# A nanobody against a Kineococcus pyridoxamine 5'-phosphate oxidase-like protein

The target was a pyridoxamine 5'-phosphate oxidase-like protein from Kineococcus, possibly a single domain of it. The site took in two helices, adjoining strands and their connecting loops. The binder was a 113-residue nanobody.

Target sequence: MGTAEEIGTAECKELLASRNLGVIAYTEHALPAIRTVNYVVDGDEVLIRTTADSIFARAVANATVALNVHVVDVDQRSGWSVTAVGRARLLPAEQSQALSGKLGTWAPEDSGQVLHLRLQKLTGRRMRAGAAQLAPDQELLLA

Starting nanobody: DVQLVESGGGLVQPGGSLRLSCAASESDFRLYIMAWYRQGPGEQRELVAVILTRGNTNYADSVKGRFTISRDNAKNMVYLLMSNLRPEDTAVYYCNRLLRSPWGQGTQVTVSS

In silico complex, binder last:
Amino acid sequence: MGTAEEIGTAECKELLASRNLGVIAYTEHALPAIRTVNYVVDGDEVLIRTTADSIFARAVANATVALNVHVVDVDQRSGWSVTAVGRARLLPAEQSQALSGKLGTWAPEDSGQVLHLRLQKLTGRRMRAGAAQLAPDQELLLA
Amino acid sequence: DVQLVESGGGLVQPGGSLRLSCAASESDFRLYIMAWYRQGPGEQRELVAVILTRGNTNYADSVKGRFTISRDNAKNMVYLLMSNLRPEDTAVYYCNRLLRSPWGQGTQVTVSS
């Protein structure tokens, strides 16, 4: 792995907690599907606010899904990607409503649906400009 | 097993202010969604304020504009600054992770002339 490194579990959690927008991969009608979601980390769990979409809710209820969050700096050719895989469930309506109202600083469409993702596996990769080079700052200064 | 210790309660006159504190013992504190709850006499415990891991906050309608939740991740502390207090704010206040048990002992706030 020339320019990419694996990220340890503790750092994966930190990176996940540093952002609030990610992409969830799931299965819908036997086909892969992807949706952008707002999320919040809570320890070893993730809460995901979704727009009102009964198809999505039904597709992910009691299913294993993947949440990916990444940051890329194209100019610096650096960044990271974290994937969290876990079992998803919809919170009961009463709990979802309470959380949605209290977490209403998320997306403009407050659907009141909250997906709970219990993390089973965290993996991460980091790209660093000049990760295989000694003193990349020196090279940048000389260029 | 996070241990949470609430403090800062007391007797205050209507219109007064108090700052509640919550000390957490967990090294992963910054990864938790933290909340303040309260329970008045004969009432059920209600959510008062929430602070997300990234610092975003939300409040119950009854306290919005008067209470401010904040956190200090370096000190593992959560705070509730209560201003313009009213008699109906009288309650035992609890700090906890969102939607979690068990509860600490809480701190009593009494708003009375």

Structures and binding changes alike were computed, not measured. Residues are numbered sequentially along each chain, not by an antibody scheme. Each round made one replacement in the parent sequence, the best design up to that point.

## CDR3 and the strand-facing side of CDR1

Round 1 made L99F in CDR3, where the binder's Leu99 rested against the target's own Leu99. Predicted binding improved, and the replacement was kept. Phe99 reached both Gln95 and Leu99 on the target helix, while the binder's framework Val50 picked up target Lys102. The larger ring probably covered more of the helix's nonpolar surface.

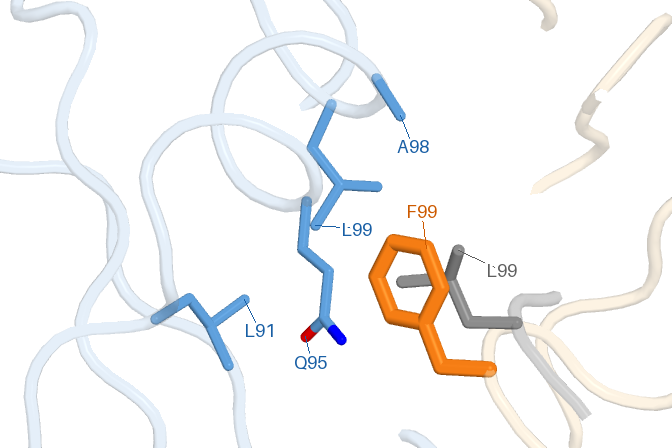
L99F beside target Leu91, Gln95, Ala98 and Leu99, with the old side chain gray, the new one orange and target residues blue. In every panel, a dashed line is a polar contact in that particular model; the discussion ignores those that don't recur across predictions.

Round 2 tried I33Y in CDR1. Ile33 lay against target Val40 and Asp42 and hydrogen-bonded to Asp42 through its backbone. For this variant, the computed strength of binding shrank sharply. The complex could not be modelled reliably, but tyrosine may have been too bulky to sit so close to the strand.

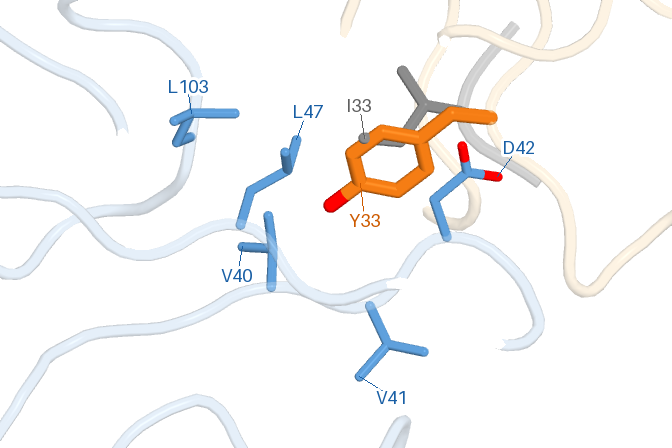
I33Y near target Val40, Val41, Asp42 and Leu47.

Round 3 tested R100M, replacing a CDR3 arginine that formed salt bridges with target Asp42 and Glu45. The variant was expected to bind far more weakly than the parent sequence. No dependable pose emerged. Methionine is long but uncharged, so it presumably left the acidic pair without a partner.

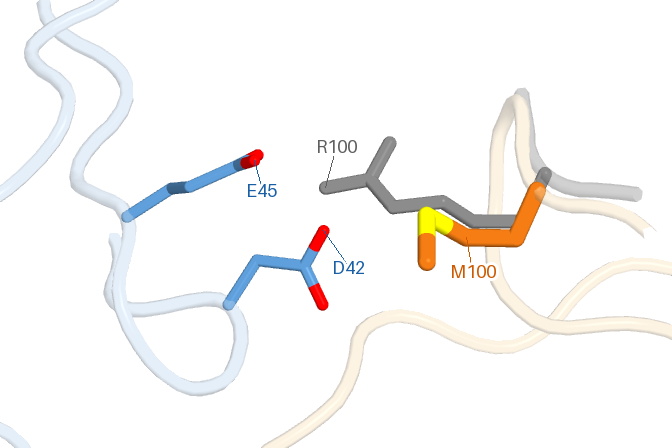
R100M laid onto the earlier design's pose, with target Asp42 and Glu45.

Round 4 made I33G, removing the side chain that met target Val40 and Asp42. Modelled binding worsened greatly, and the nanobody's placement was uncertain. Glycine likely left a gap and loosened the backbone. Together with the tyrosine result, this suggested a need for a medium-sized nonpolar residue.

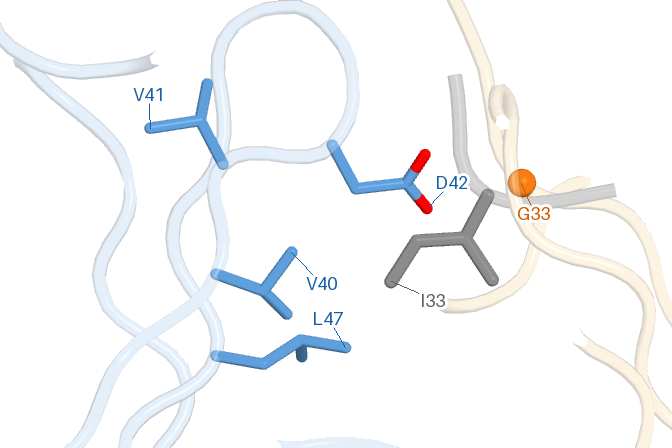
I33G near target Val40, Val41, Asp42 and Leu47.

Round 5 introduced R97S in CDR3. Arg97 held target Asp42 through a salt bridge and a hydrogen bond to its backbone. The predicted strength of binding fell. The pose shifted, leaving Ser97 only grazing target Arg118. CDR1 moved onto target Asp44, Glu45 and Arg118, losing its contacts with Gly43 and its salt bridge to Glu14. Arg97 seemed to help hold the nanobody in register.

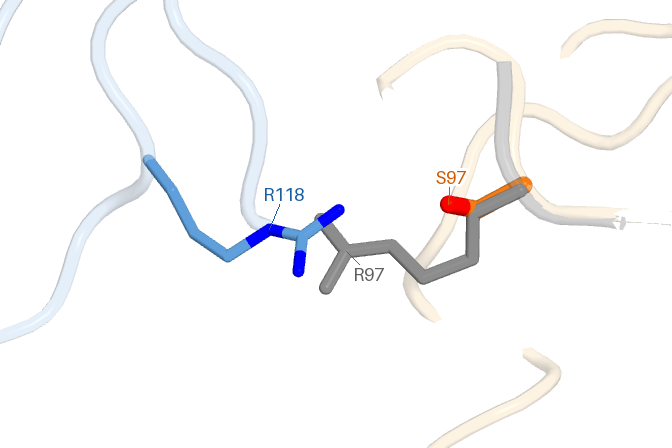
R97S near target Arg118, with the old binder laid onto the new pose.

## The Lys13 and Gln95 helices

Round 6 made L31F in CDR1, where Leu31 shared a backbone hydrogen bond with target Gly43. The variant was predicted to bind more strongly, and it became the parent sequence. Phe31 preserved that bond and settled against target Lys13, Glu14 and Ala17. Alanine and the carbon stems of the charged residues probably offered a good surface for a flat ring.

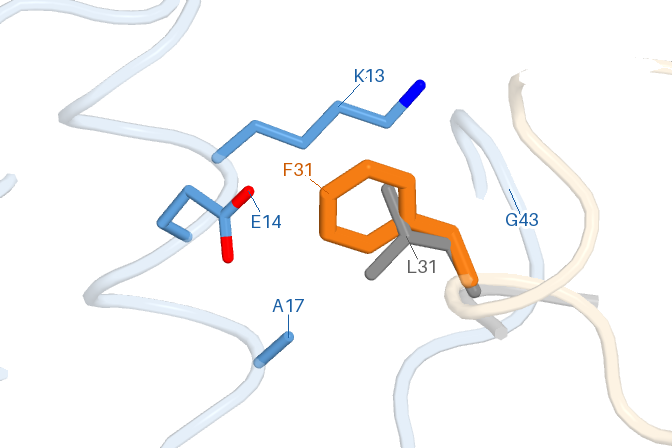
L31F with target Lys13, Glu14, Ala17 and Gly43.

Round 7 tried F99D, exchanging the ring on target Gln95 and Leu99 for a short acid. Computed binding deteriorated severely. There was no trustworthy pose to inspect, but burying a carboxylate against leucine would likely cost hydration and return little.

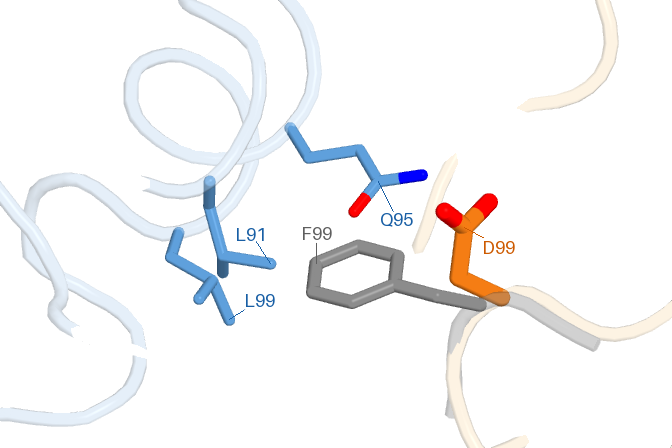
F99D laid onto the earlier design's pose, with target Leu91, Gln95 and Leu99.

Round 8 tested D28Y in CDR1, where Asp28 only brushed target Lys13. The predicted strength of binding persisted, so the parent sequence stood. Tyr28 hydrogen-bonded to target Lys13 and Asp44 and leaned on Gly43 and Asp44, while the binder's Phe31 gained target Val41. These additions may merely have offset the lost attraction between aspartate and lysine.

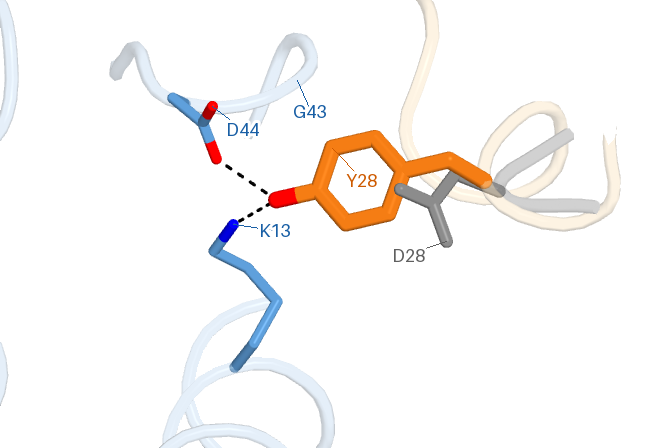
D28Y with target Lys13, Gly43 and Asp44.

Round 9 made F99Q, again replacing the ring that covered target Gln95 and Leu99. Binding was expected to be far weaker than in the parent sequence. Gln99 made only slight contact with target Gln95. A neutral polar group thus appeared no better suited to this patch than a charged one.

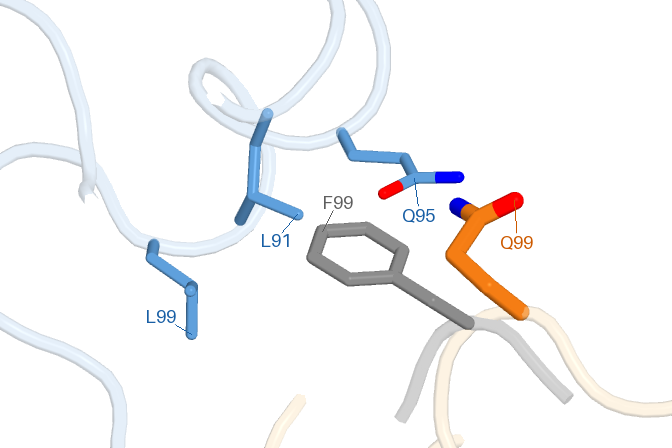
F99Q near target Leu91, Gln95 and Leu99.

## CDR2 and the Asp42 contact

Round 10 introduced L52D in CDR2, where Leu52 sat against target Val40. Modelled binding improved, and the replacement was carried forward. Asp52 still touched Val40, and the binder's Thr53 lost a hydrogen bond to the backbone of target Val41. The contacts did not explain the gain.

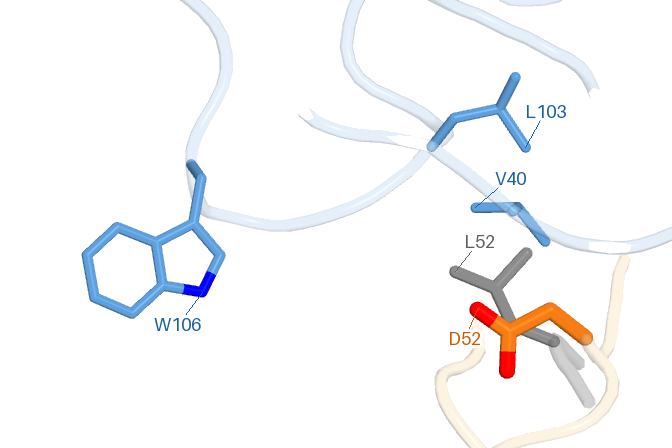
L52D with target Val40, Leu103 and Trp106.

Round 11 tried R97I, removing the arginine's salt bridge and hydrogen bond to target Asp42. For this variant, the computed strength of binding declined. Ile97 scarcely reached Asp42, and the binder's Arg100 lost its salt bridge to target Glu45. Since neither serine nor isoleucine stood in for arginine, its charge and reach were probably what mattered.

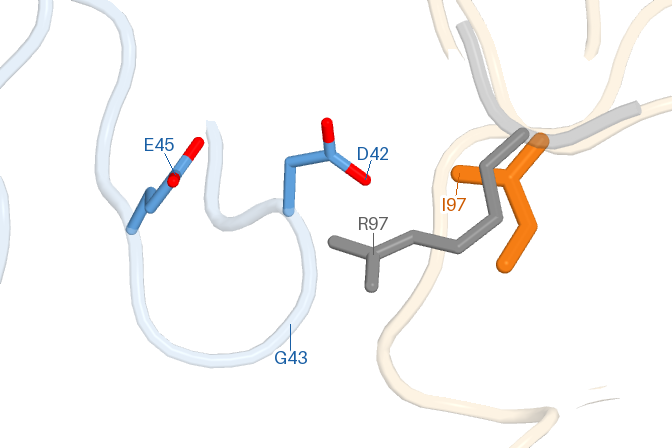
R97I near target Asp42, Gly43 and Glu45.

Round 12 tested Y59W in CDR2, where Tyr59 had marginal contact with target Lys102. The variant was predicted to bind on par with the parent sequence and was not kept. Trp59 made no lasting contact. The binder's Leu47 gained target Ala98 and its Asp52 gained target Leu103, but its Asn58 lost hydrogen bonds to the backbone of target Gly101 and Lys102. The changes may have cancelled out.

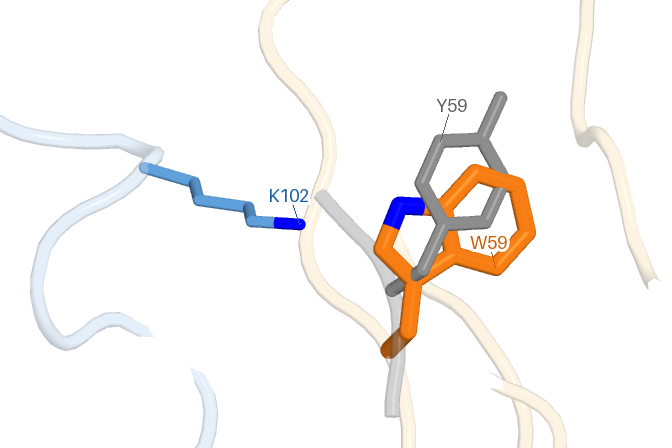
Y59W near target Lys102.

Round 13 made T53N in CDR2, where Thr53 by then only skimmed target Val40 and Val41. Predicted binding strengthened, and this variant became the parent sequence. Asn53 hydrogen-bonded to the backbone of target Ala17. Its amide, reaching farther than threonine's hydroxyl, likely tied CDR2 to the helix that the binder's Phe31 already touched.

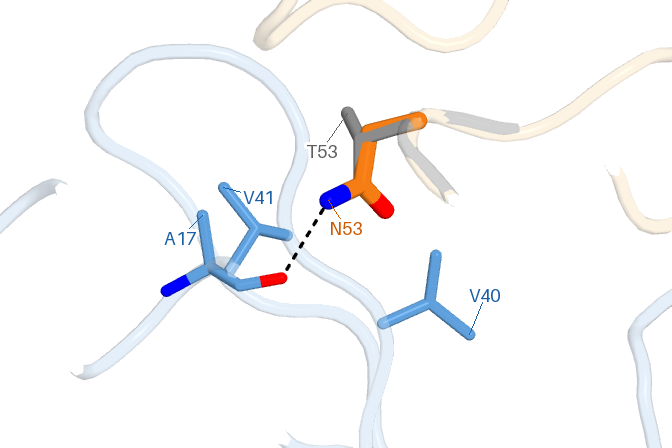
T53N with target Ala17, Val40 and Val41.

## The Gln95 helix and nearby loops

Round 14 tried F99V, at a point when Phe99 spanned target Gln95, Ala98 and Leu99. The modelled strength of binding dropped. Val99 had only glancing contacts with target Asp42, Leu47 and Gln95. The binder's Arg100 lost its salt bridge to Asp42, although Phe31 gained target Val41 and Gly43. Valine was nonpolar but apparently too short to cover the helix.

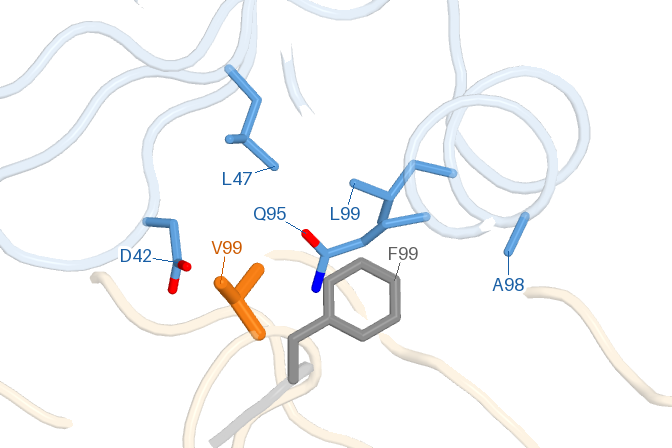
F99V with target Asp42, Leu47, Gln95, Ala98 and Leu99.

Round 15 introduced Y32R in CDR1, where Tyr32 lay over target Gly43. Binding was expected to match that of the parent sequence, which was retained. Arg32 kept the Gly43 contact and formed a salt bridge with target Asp42, but the binder's Arg97 lost its own. The binder's Asp28 also came near the like-charged target Asp44. One arginine seemed simply to have taken over from another.

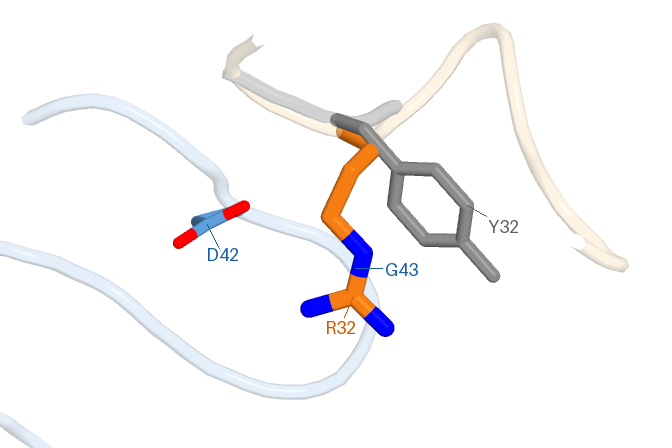
Y32R with target Asp42 and Gly43.

Round 16 made Y59R, replacing the tyrosine at the fringe of target Lys102. Computed binding held, and the replacement was not adopted. Arg59 touched Lys102 just as lightly. As with tryptophan, the position was probably too peripheral to matter much.

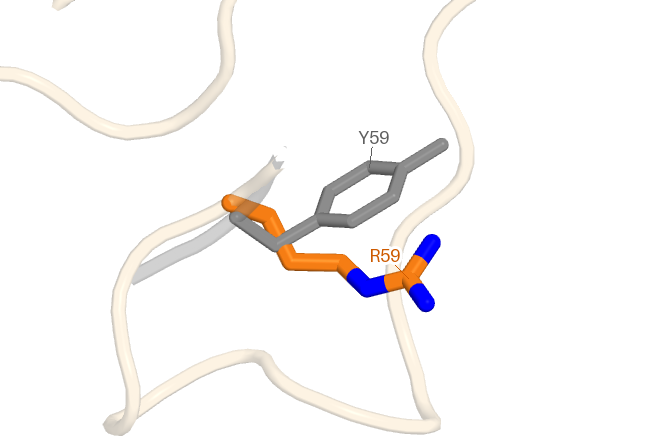
Y59R, with no target residue close enough to be drawn.

## What the predictions favor

The best design was the round 13 sequence, L31F/L52D/T53N/L99F. It was predicted to bind far better than the starting nanobody, with a confidently modelled interface.

Final nanobody: DVQLVESGGGLVQPGGSLRLSCAASESDFRFYIMAWYRQGPGEQRELVAVIDNRGNTNYADSVKGRFTISRDNAKNMVYLLMSNLRPEDTAVYYCNRLFRSPWGQGTQVTVSS

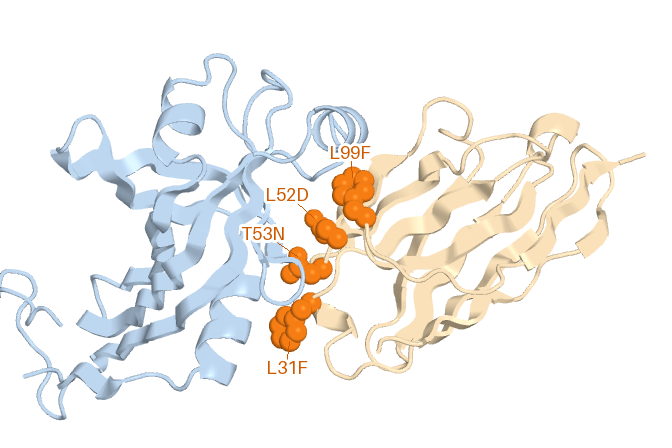
The final complex, with the target pale blue, the binder pale orange and side chains that differ from the start as orange spheres.

The predictions favored arginines at binder positions 97 and 100, facing target Asp42 and Glu45, and isoleucine at 33 against target Val40, Asp42 and Leu47. They also favored an aromatic ring on each helix: Phe31 on target Lys13, Glu14 and Ala17, and Phe99 on target Gln95, Ala98 and Leu99. In CDR2, Asn53 supplied a hydrogen bond to the target backbone, and Asp52 was preferred to leucine for unclear reasons.

The replacements tried at binder positions 28, 32 and 59 made little predicted difference, even when they added contacts. The changes to avoid, by these predictions, were uncharged residues at 97 or 100, a much larger or smaller residue at 33, and polar or short side chains at 99.